# Designing a minibinder against a DUF1311 domain-containing protein

The target is a DUF1311 domain-containing protein from an unclassified Novosphingobium.

Target sequence: MASALCLAASPAMAQSVTDAQANQMLADMNSSAFDFCTDSDKSKDRAPIEQYNACQTALAELAQTRRNNPGASAGQKEVYAFYEAAVEMGNTYAMLRVDEAPTARVCGNIEKQWVMANRANPNVVGPELRGAQDSTREAVRPLVKLCREKFAAPAGAIAI

Starting binder sequence: DERAEAYIVIKRLAAEKIREAKEKGNFNVKEAFKIFEEVKEELKEVEKNSEGLDEKSKKIVKIALKIMKFFGSFVFLNFALEFKL

Modelled complex:
Amino acid sequence: MASALCLAASPAMAQSVTDAQANQMLADMNSSAFDFCTDSDKSKDRAPIEQYNACQTALAELAQTRRNNPGASAGQKEVYAFYEAAVEMGNTYAMLRVDEAPTARVCGNIEKQWVMANRANPNVVGPELRGAQDSTREAVRPLVKLCREKFAAPAGAIAI
Amino acid sequence: DERAEAYIVIKRLAAEKIREAKEKGNFNVKEAFKIFEEVKEELKEVEKNSEGLDEKSKKIVKIALKIMKFFGSFVFLNFALEFKL
Repeated sequence: MASALCLAASPAMAQSVTDAQANQMLADMNSSAFDFCTDSDKSKDRAPIEQYNACQTALAELAQTRRNNPGASAGQKEVYAFYEAAVEMGNTYAMLRVDEAPTARVCGNIEKQWVMANRANPNVVGPELRGAQDSTREAVRPLVKLCREKFAAPAGAIAI
Repeated sequence: DERAEAYIVIKRLAAEKIREAKEKGNFNVKEAFKIFEEVKEELKEVEKNSEGLDEKSKKIVKIALKIMKFFGSFVFLNFALEFKL
């Protein structure tokens, strides 16, 4: 009677993560590359290209972490997506430092962050991470508006 | 709600510095980065000296510092795009 129902949960829907679990995952994934990419106190005295390169290293480290956990739950995948969104915020900042203007490629990365924010899944995370997902999406929204005033929206753009 | 208030605090602290820079013809991307760091340092000083603040204000200052630290691209692009850099 250990029923097939206990074992029939789909792999993609197997479990959520709590805020404690998400915080532990983020702490375990913390690295100097992530810090130099995302933490403006640590990046301010480095050349913009060094911050950009730290962001690429953090993305590569995330890719390795995902490969090391091929059975990741839906909630764990969402923590990975949130980490990636944080790195992309640092990447946009680094691009802006390099370009020294809010260029088309800076705004292209804002559009990427808009897609990521709209694909975030609140149903598999705890209230703190869900709040962070919502806060991120609302912070990106006005930037998408401003970018679309300067540059044409990409094909298939998600509505504001 | 408290995150929205924190963004308002950041923008308010930046607004006078941005206005001054524009009056001098000095508002460019390098000056915007300087203003970003100045606002962050002002918030750190307020947090250090926060004993006289009510609990809501202490929380808003802490949230504003986390925003400046980890969401800097959003703050900076708000300076650049909204203030017509």

Every structure and binding effect here is a computed estimate, and nothing has been measured.

1. We begin with alanine in place of the binder's Phe71, a loop residue touching the target's Met89, and methionine in place of Leu81, which rests in helix 4 against the target's Pro102, Leu146 and Lys150. Together they likely leave complex formation about the same, so we keep the starting design. Ala71 has no steady partner, while Met81 meets the target's Pro142, Lys145 and Leu146. Either both changes are tolerated here or their effects cancel.

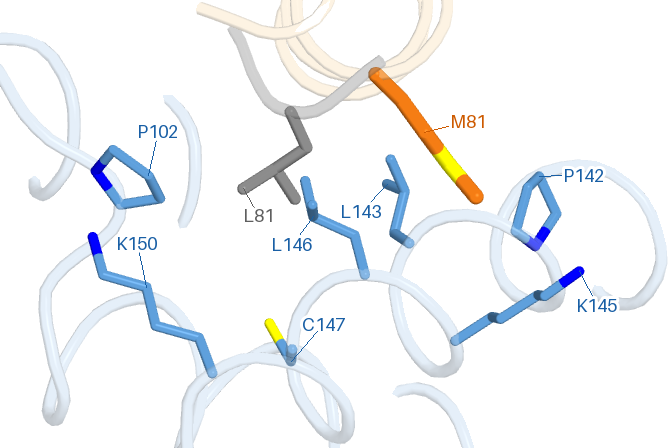
Methionine in place of Leu81 near target Pro102, Pro142, Lys145 and Leu146, with the old side chain gray, the new one orange and the target blue. In every panel, a dashed line is a polar contact in that particular model; some don't hold up in repeat predictions, and the text doesn't count them.

2. In helix 2, we put tyrosine in place of Phe36, which touches the target's Ser40, and lysine in place of Glu37, beside the target's Asp41 and Lys44. In helix 4, leucine replaces Asn78 and tyrosine replaces Glu82, which graze the target's Leu143 and Leu146 respectively. The prediction is a far worse binder. No reliable complex emerges, so contacts cannot tell us why.

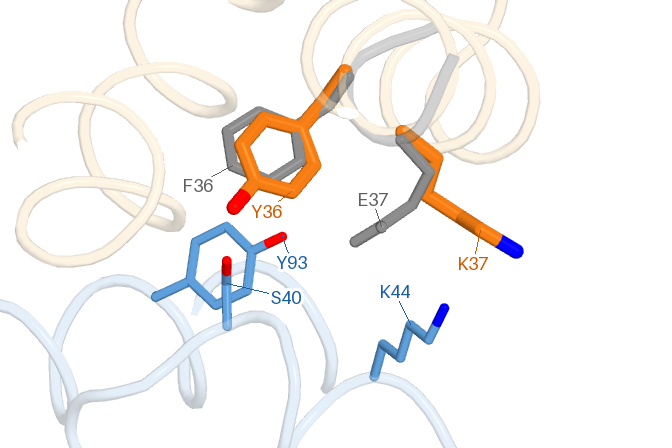
Lysine in place of Glu37 and tyrosine in place of Phe36, overlaid on the earlier pose near target Ser40, Lys44 and Tyr93.

3. Next comes proline in place of Val29, which touches the target's Glu100 from helix 2, with isoleucine in place of Phe71, next to the target's Met89. Predicted affinity falls sharply, and the binder's placement becomes uncertain. Proline may disturb the helix, but we cannot separate that from losing the loop's ring.

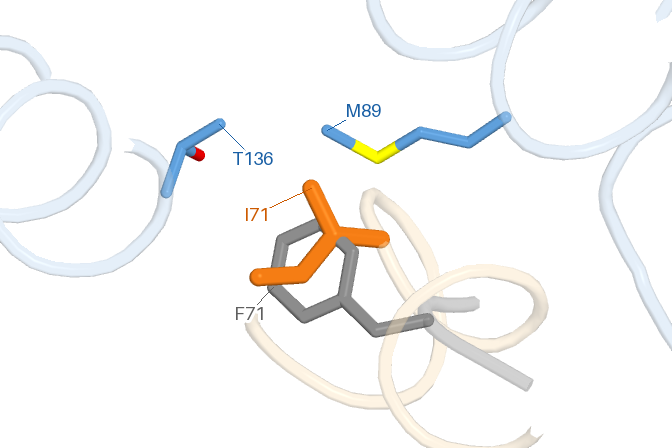
Isoleucine in place of Phe71, with target Met89 and Thr136.

4. This mutant has phenylalanine in place of Tyr7, which brushes the target's Ala139 from helix 1, and leucine in place of Phe76, which lies in helix 4 against the target's Tyr93 and Leu96. The pair is likely beneficial for binding and gives us a new best design so far. Phe7 makes no lasting contact, Leu76 keeps both partners, and the binder's Val29 now reaches the target's Leu96. The smaller leucine may let this hydrophobic patch fit more closely, though neither change is tested alone.

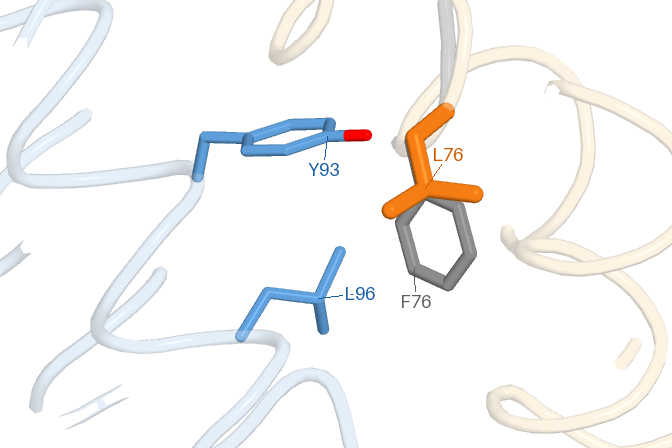
Leucine in place of Phe76, with target Tyr93 and Leu96.

5. Now we try leucine in place of Phe33 and histidine in place of Phe36. Both original helix 2 rings touch the target's Tyr93, with Phe33 also reaching its Arg97 and Phe36 its Ser40. These changes likely disfavor complex formation. The binder shifts, both new side chains keep only Tyr93, and helix 4 loses the target's Ala139 and Pro102. The broad, nonpolar rings may have been steadying this pose.

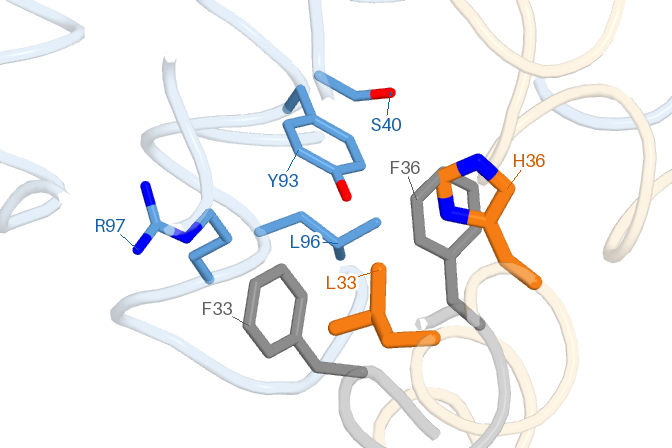
Leucine in place of Phe33 and histidine in place of Phe36, with target Ser40, Tyr93, Leu96 and Arg97.

6. Here tyrosine replaces the binder's Lys44, which in helix 2 pairs with the target's Asp41 but sits near the target's own Lys44. Arginine replaces Lys69, a helix 3 residue salt-bridged to the target's Asp39 and Asp41. Threonines replace Gly72 and Asn78, which skim the target's Tyr93 and Leu143 respectively. We get a better predicted binder and carry all four changes forward. Tyr44 hydrogen-bonds to Asp41, Arg69 keeps both salt bridges, and Thr72 settles against the target's Ser40 and Tyr93. Relieving charge repulsion and filling the space beside glycine could both help.

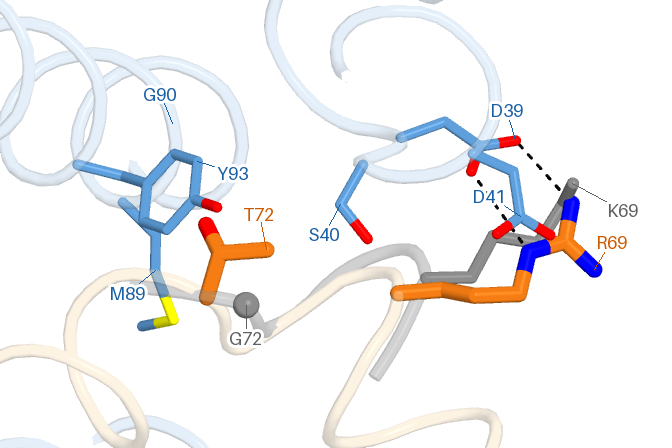
Arginine in place of Lys69 and threonine in place of Gly72, with target Asp39, Ser40, Asp41 and Tyr93.

7. We put arginine in place of Lys40, which bonds from helix 2 to the target's Ser40 and Asp41, and tyrosine in place of Leu77, which nestles against the target's Leu96, Ile110 and Leu143. Computed affinity drops steeply. Arg40 keeps its bonds and Tyr77 adds the target's Thr92 and Val106, but the binder's Tyr44, Ser73 and Leu76 lose contacts. Perhaps the bulky, polar-tipped ring props this hydrophobic region apart.

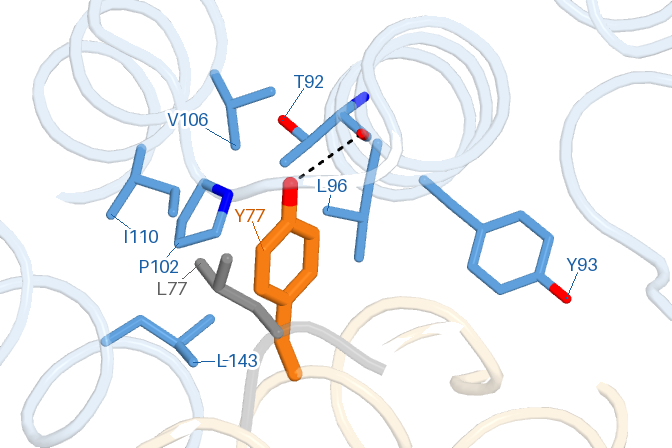
Tyrosine in place of Leu77, with target Thr92, Leu96, Val106, Ile110 and Leu143.

8. This mutant has alanine in place of Phe36, beside the target's Ser40 and Tyr93, and methionine in place of Glu37, beside the target's Lys44. Tyrosine replaces Phe74, which touches the target's Ala139 and Leu143, and histidine replaces Leu81, which touches its Pro102 and Leu146. Relative to the best design so far, the set is likely very detrimental to binding. The binder moves, Tyr74 keeps only Ala139, and the other new residues find no stable partners. Lost hydrophobic packing is a plausible cause.

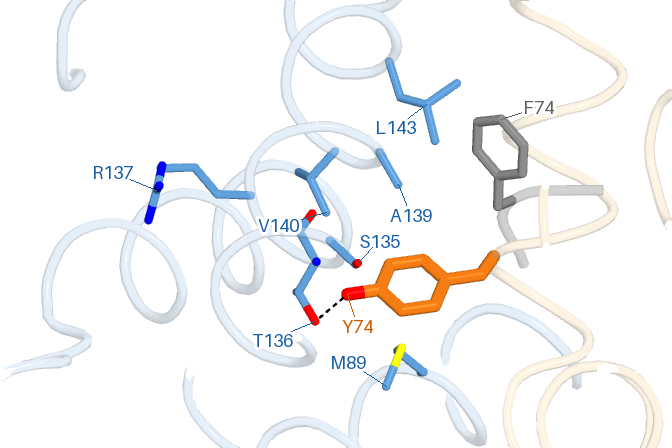
Tyrosine in place of Phe74, with target Met89, Ala139, Val140 and Leu143.

9. We try leucine in place of Phe33, which spans the target's Tyr93, Leu96 and Arg97. In helix 4, arginine replaces Thr72, beside the target's Ser40 and Tyr93; methionine replaces Phe74, beside its Ala139 and Leu143; and glutamate replaces Ala80, which has no regular partner. The combination likely disfavors complex formation. In a different pose, Arg72 bonds to the target's Ser40 and Asp41, Met74 meets its Met89 and Ala139, and Glu80 touches its Tyr93, while Leu33 disengages. The new polar bonds apparently fail to repay the lost aromatic packing.

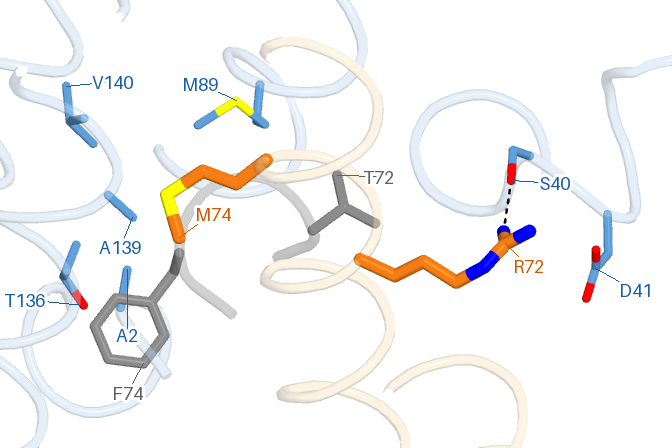
Methionine in place of Phe74 and arginine in place of Thr72, with the old binder overlaid on the new pose near target Ser40, Asp41, Met89 and Ala139.

10. Next is tyrosine in place of Phe33, against the target's Tyr93, Leu96 and Arg97, with alanine in place of Arg69, which bonds to the target's Asp39, Ser40 and Asp41. The model predicts a better binder, and this becomes the best design so far. The pose shifts, and Tyr33 now touches the target's Ser40 and Lys44 and hydrogen-bonds to its Asp41. The binder's Ala69 makes no steady contact, and its Lys40 and Tyr44 lose their polar bonds, but its Arg3 gains a salt bridge to the target's Asp134. The new seating may outweigh those losses, though neither change can take sole credit.

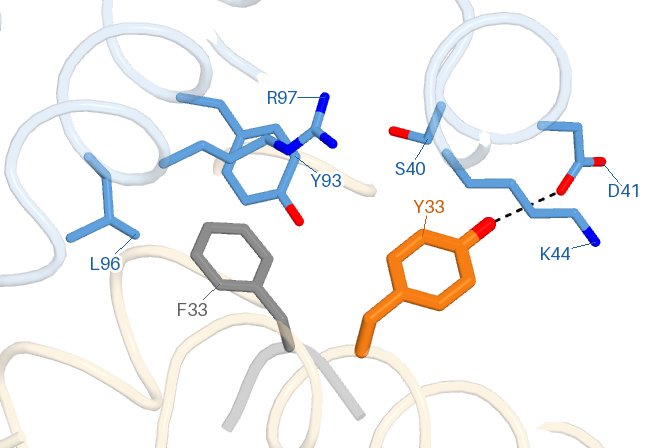
Tyrosine in place of Phe33, with target Ser40, Asp41, Lys44 and Tyr93.

11. We put asparagine in place of Phe71, which now lies against the target's Met89, Ser135, Thr136 and Ala139, and proline in place of Ser73, which touches the target's Tyr93 from helix 4. Predicted affinity goes down. Pro73 touches Met89 and Tyr93, but Asn71 lets go, and the binder's Arg3 loses its salt bridge. The ring at 71 may matter more in this pose than it did at the start.

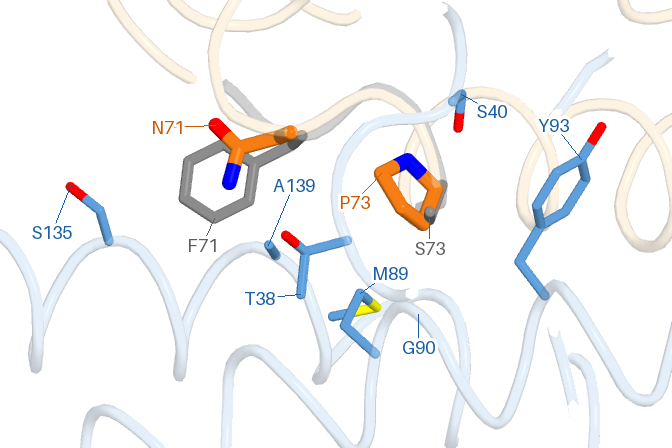
Proline in place of Ser73 and asparagine in place of Phe71, with target Met89, Tyr93, Ser135 and Ala139.

12. Asparagine again replaces Phe71, at the same patch, now with leucine in place of Arg3, which reaches the target's Asp134 and Glu138 from helix 1. This pair is likely strongly detrimental to binding. Leu3 touches the target's Ser135, Asn71 only brushes its Thr38, and the binder's Val29 and Leu77 lose its Leu96. Giving up both a charge pair and an aromatic contact probably loosens the fit.

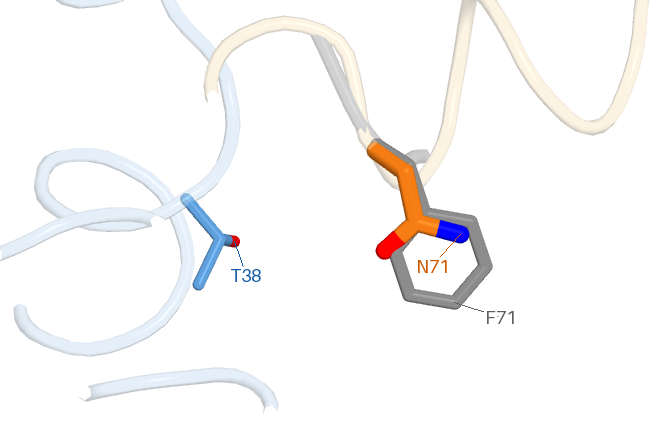
Asparagine in place of Phe71, with the old binder overlaid on the new pose near target Thr38.

13. In helix 4, we put histidine in place of Thr72, now just grazing the target's Ser40, and methionine in place of Glu82, which touches the target's Leu146. These changes likely disfavor complex formation strongly. The model cannot place the binder reliably, and the modest old contacts do not explain so large a loss.

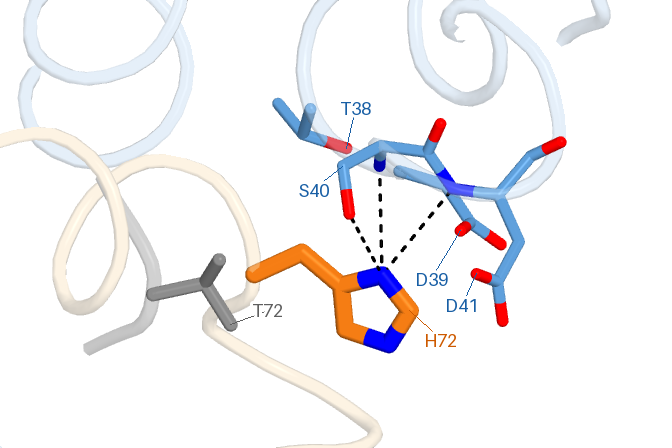
Histidine in place of Thr72, with target Thr38, Asp39, Ser40 and Asp41.

14. Here glutamate replaces Arg3, the partner of the target's Asp134, and leucine replaces Phe74, which sits among the target's Met89, Gln113, Ala139, Val140 and Leu143. Phenylalanine returns in place of Leu76, beside the target's Tyr93, and leucine replaces Thr78, at the fringe of its Leu143. The result is a much worse predicted binder, with no dependable pose. Charge repulsion at 3 and an underfilled pocket at 74 are both plausible causes.

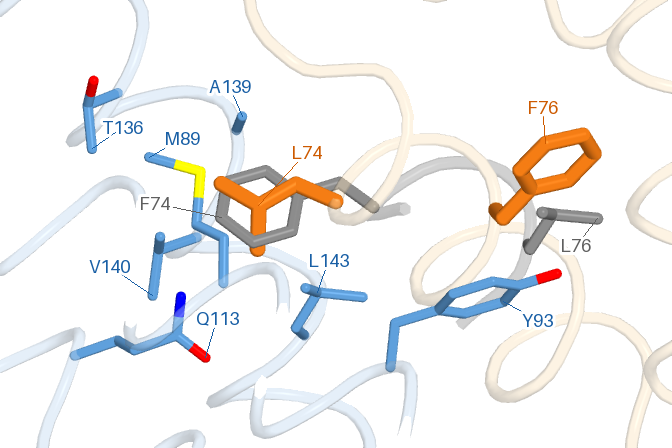
Leucine in place of Phe74 and phenylalanine in place of Leu76, with target Met89, Tyr93, Val140 and Leu143.

15. We put tyrosine in place of Phe71, against the target's Met89, Ser135, Thr136 and Ala139, and proline in place of Ala80, which now touches the target's Leu96. Computed affinity falls a long way, and no convincing complex forms. Proline lacks the backbone hydrogen that helix 4 needs, making it a suspect, although the added hydroxyl at 71 could also interfere.

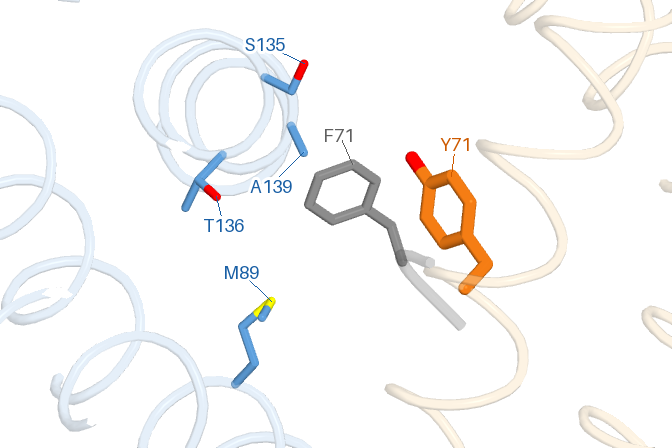
Tyrosine in place of Phe71, overlaid on the earlier pose near target Met89, Ser135, Thr136 and Ala139.

The best design overall is mutant 10, which carries Phe7, Tyr33, Tyr44, Ala69, Thr72, Leu76 and Thr78. It is predicted to bind far better than the start, with a confidently modelled interface.

Final binder sequence: DERAEAFIVIKRLAAEKIREAKEKGNFNVKEAYKIFEEVKEELYEVEKNSEGLDEKSKKIVKIALKIMAFFTSFVLLTFALEFKL

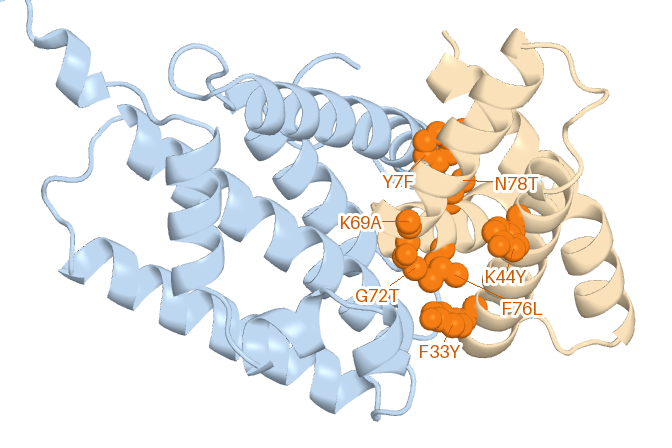
The final complex, with the target pale blue, the binder pale orange and side chains that differ from the start as orange spheres.

So what does this target want? The predictions favor a hydrophobic face built on the binder's helix 4 and the loop before it. Phenylalanines at 71 and 74 cover the target's Met89 and Ala139, with Phe74 extending to its Val140 and Leu143. Leucines at 76, 77 and 81 follow the target's surface from Tyr93 and Leu96 to Pro102 and Leu146, supported by the binder's Val29 and small Ser73 and Ala80.

At the edges, the predictions favor arginine at binder position 3, facing the target's Asp134 and Glu138, and tyrosine at 33, hydrogen-bonding to its Asp41. Salt bridges to the target's Asp39 and Asp41 appear dispensable.

They argue against prolines in the contacting helices, bulky residues at 72 or 77, removing the ring at 33 or the positive charge at 3, and replacing Phe74 or, in the final pose, Phe71. Since every mutant combines changes, these preferences for individual positions remain inferences.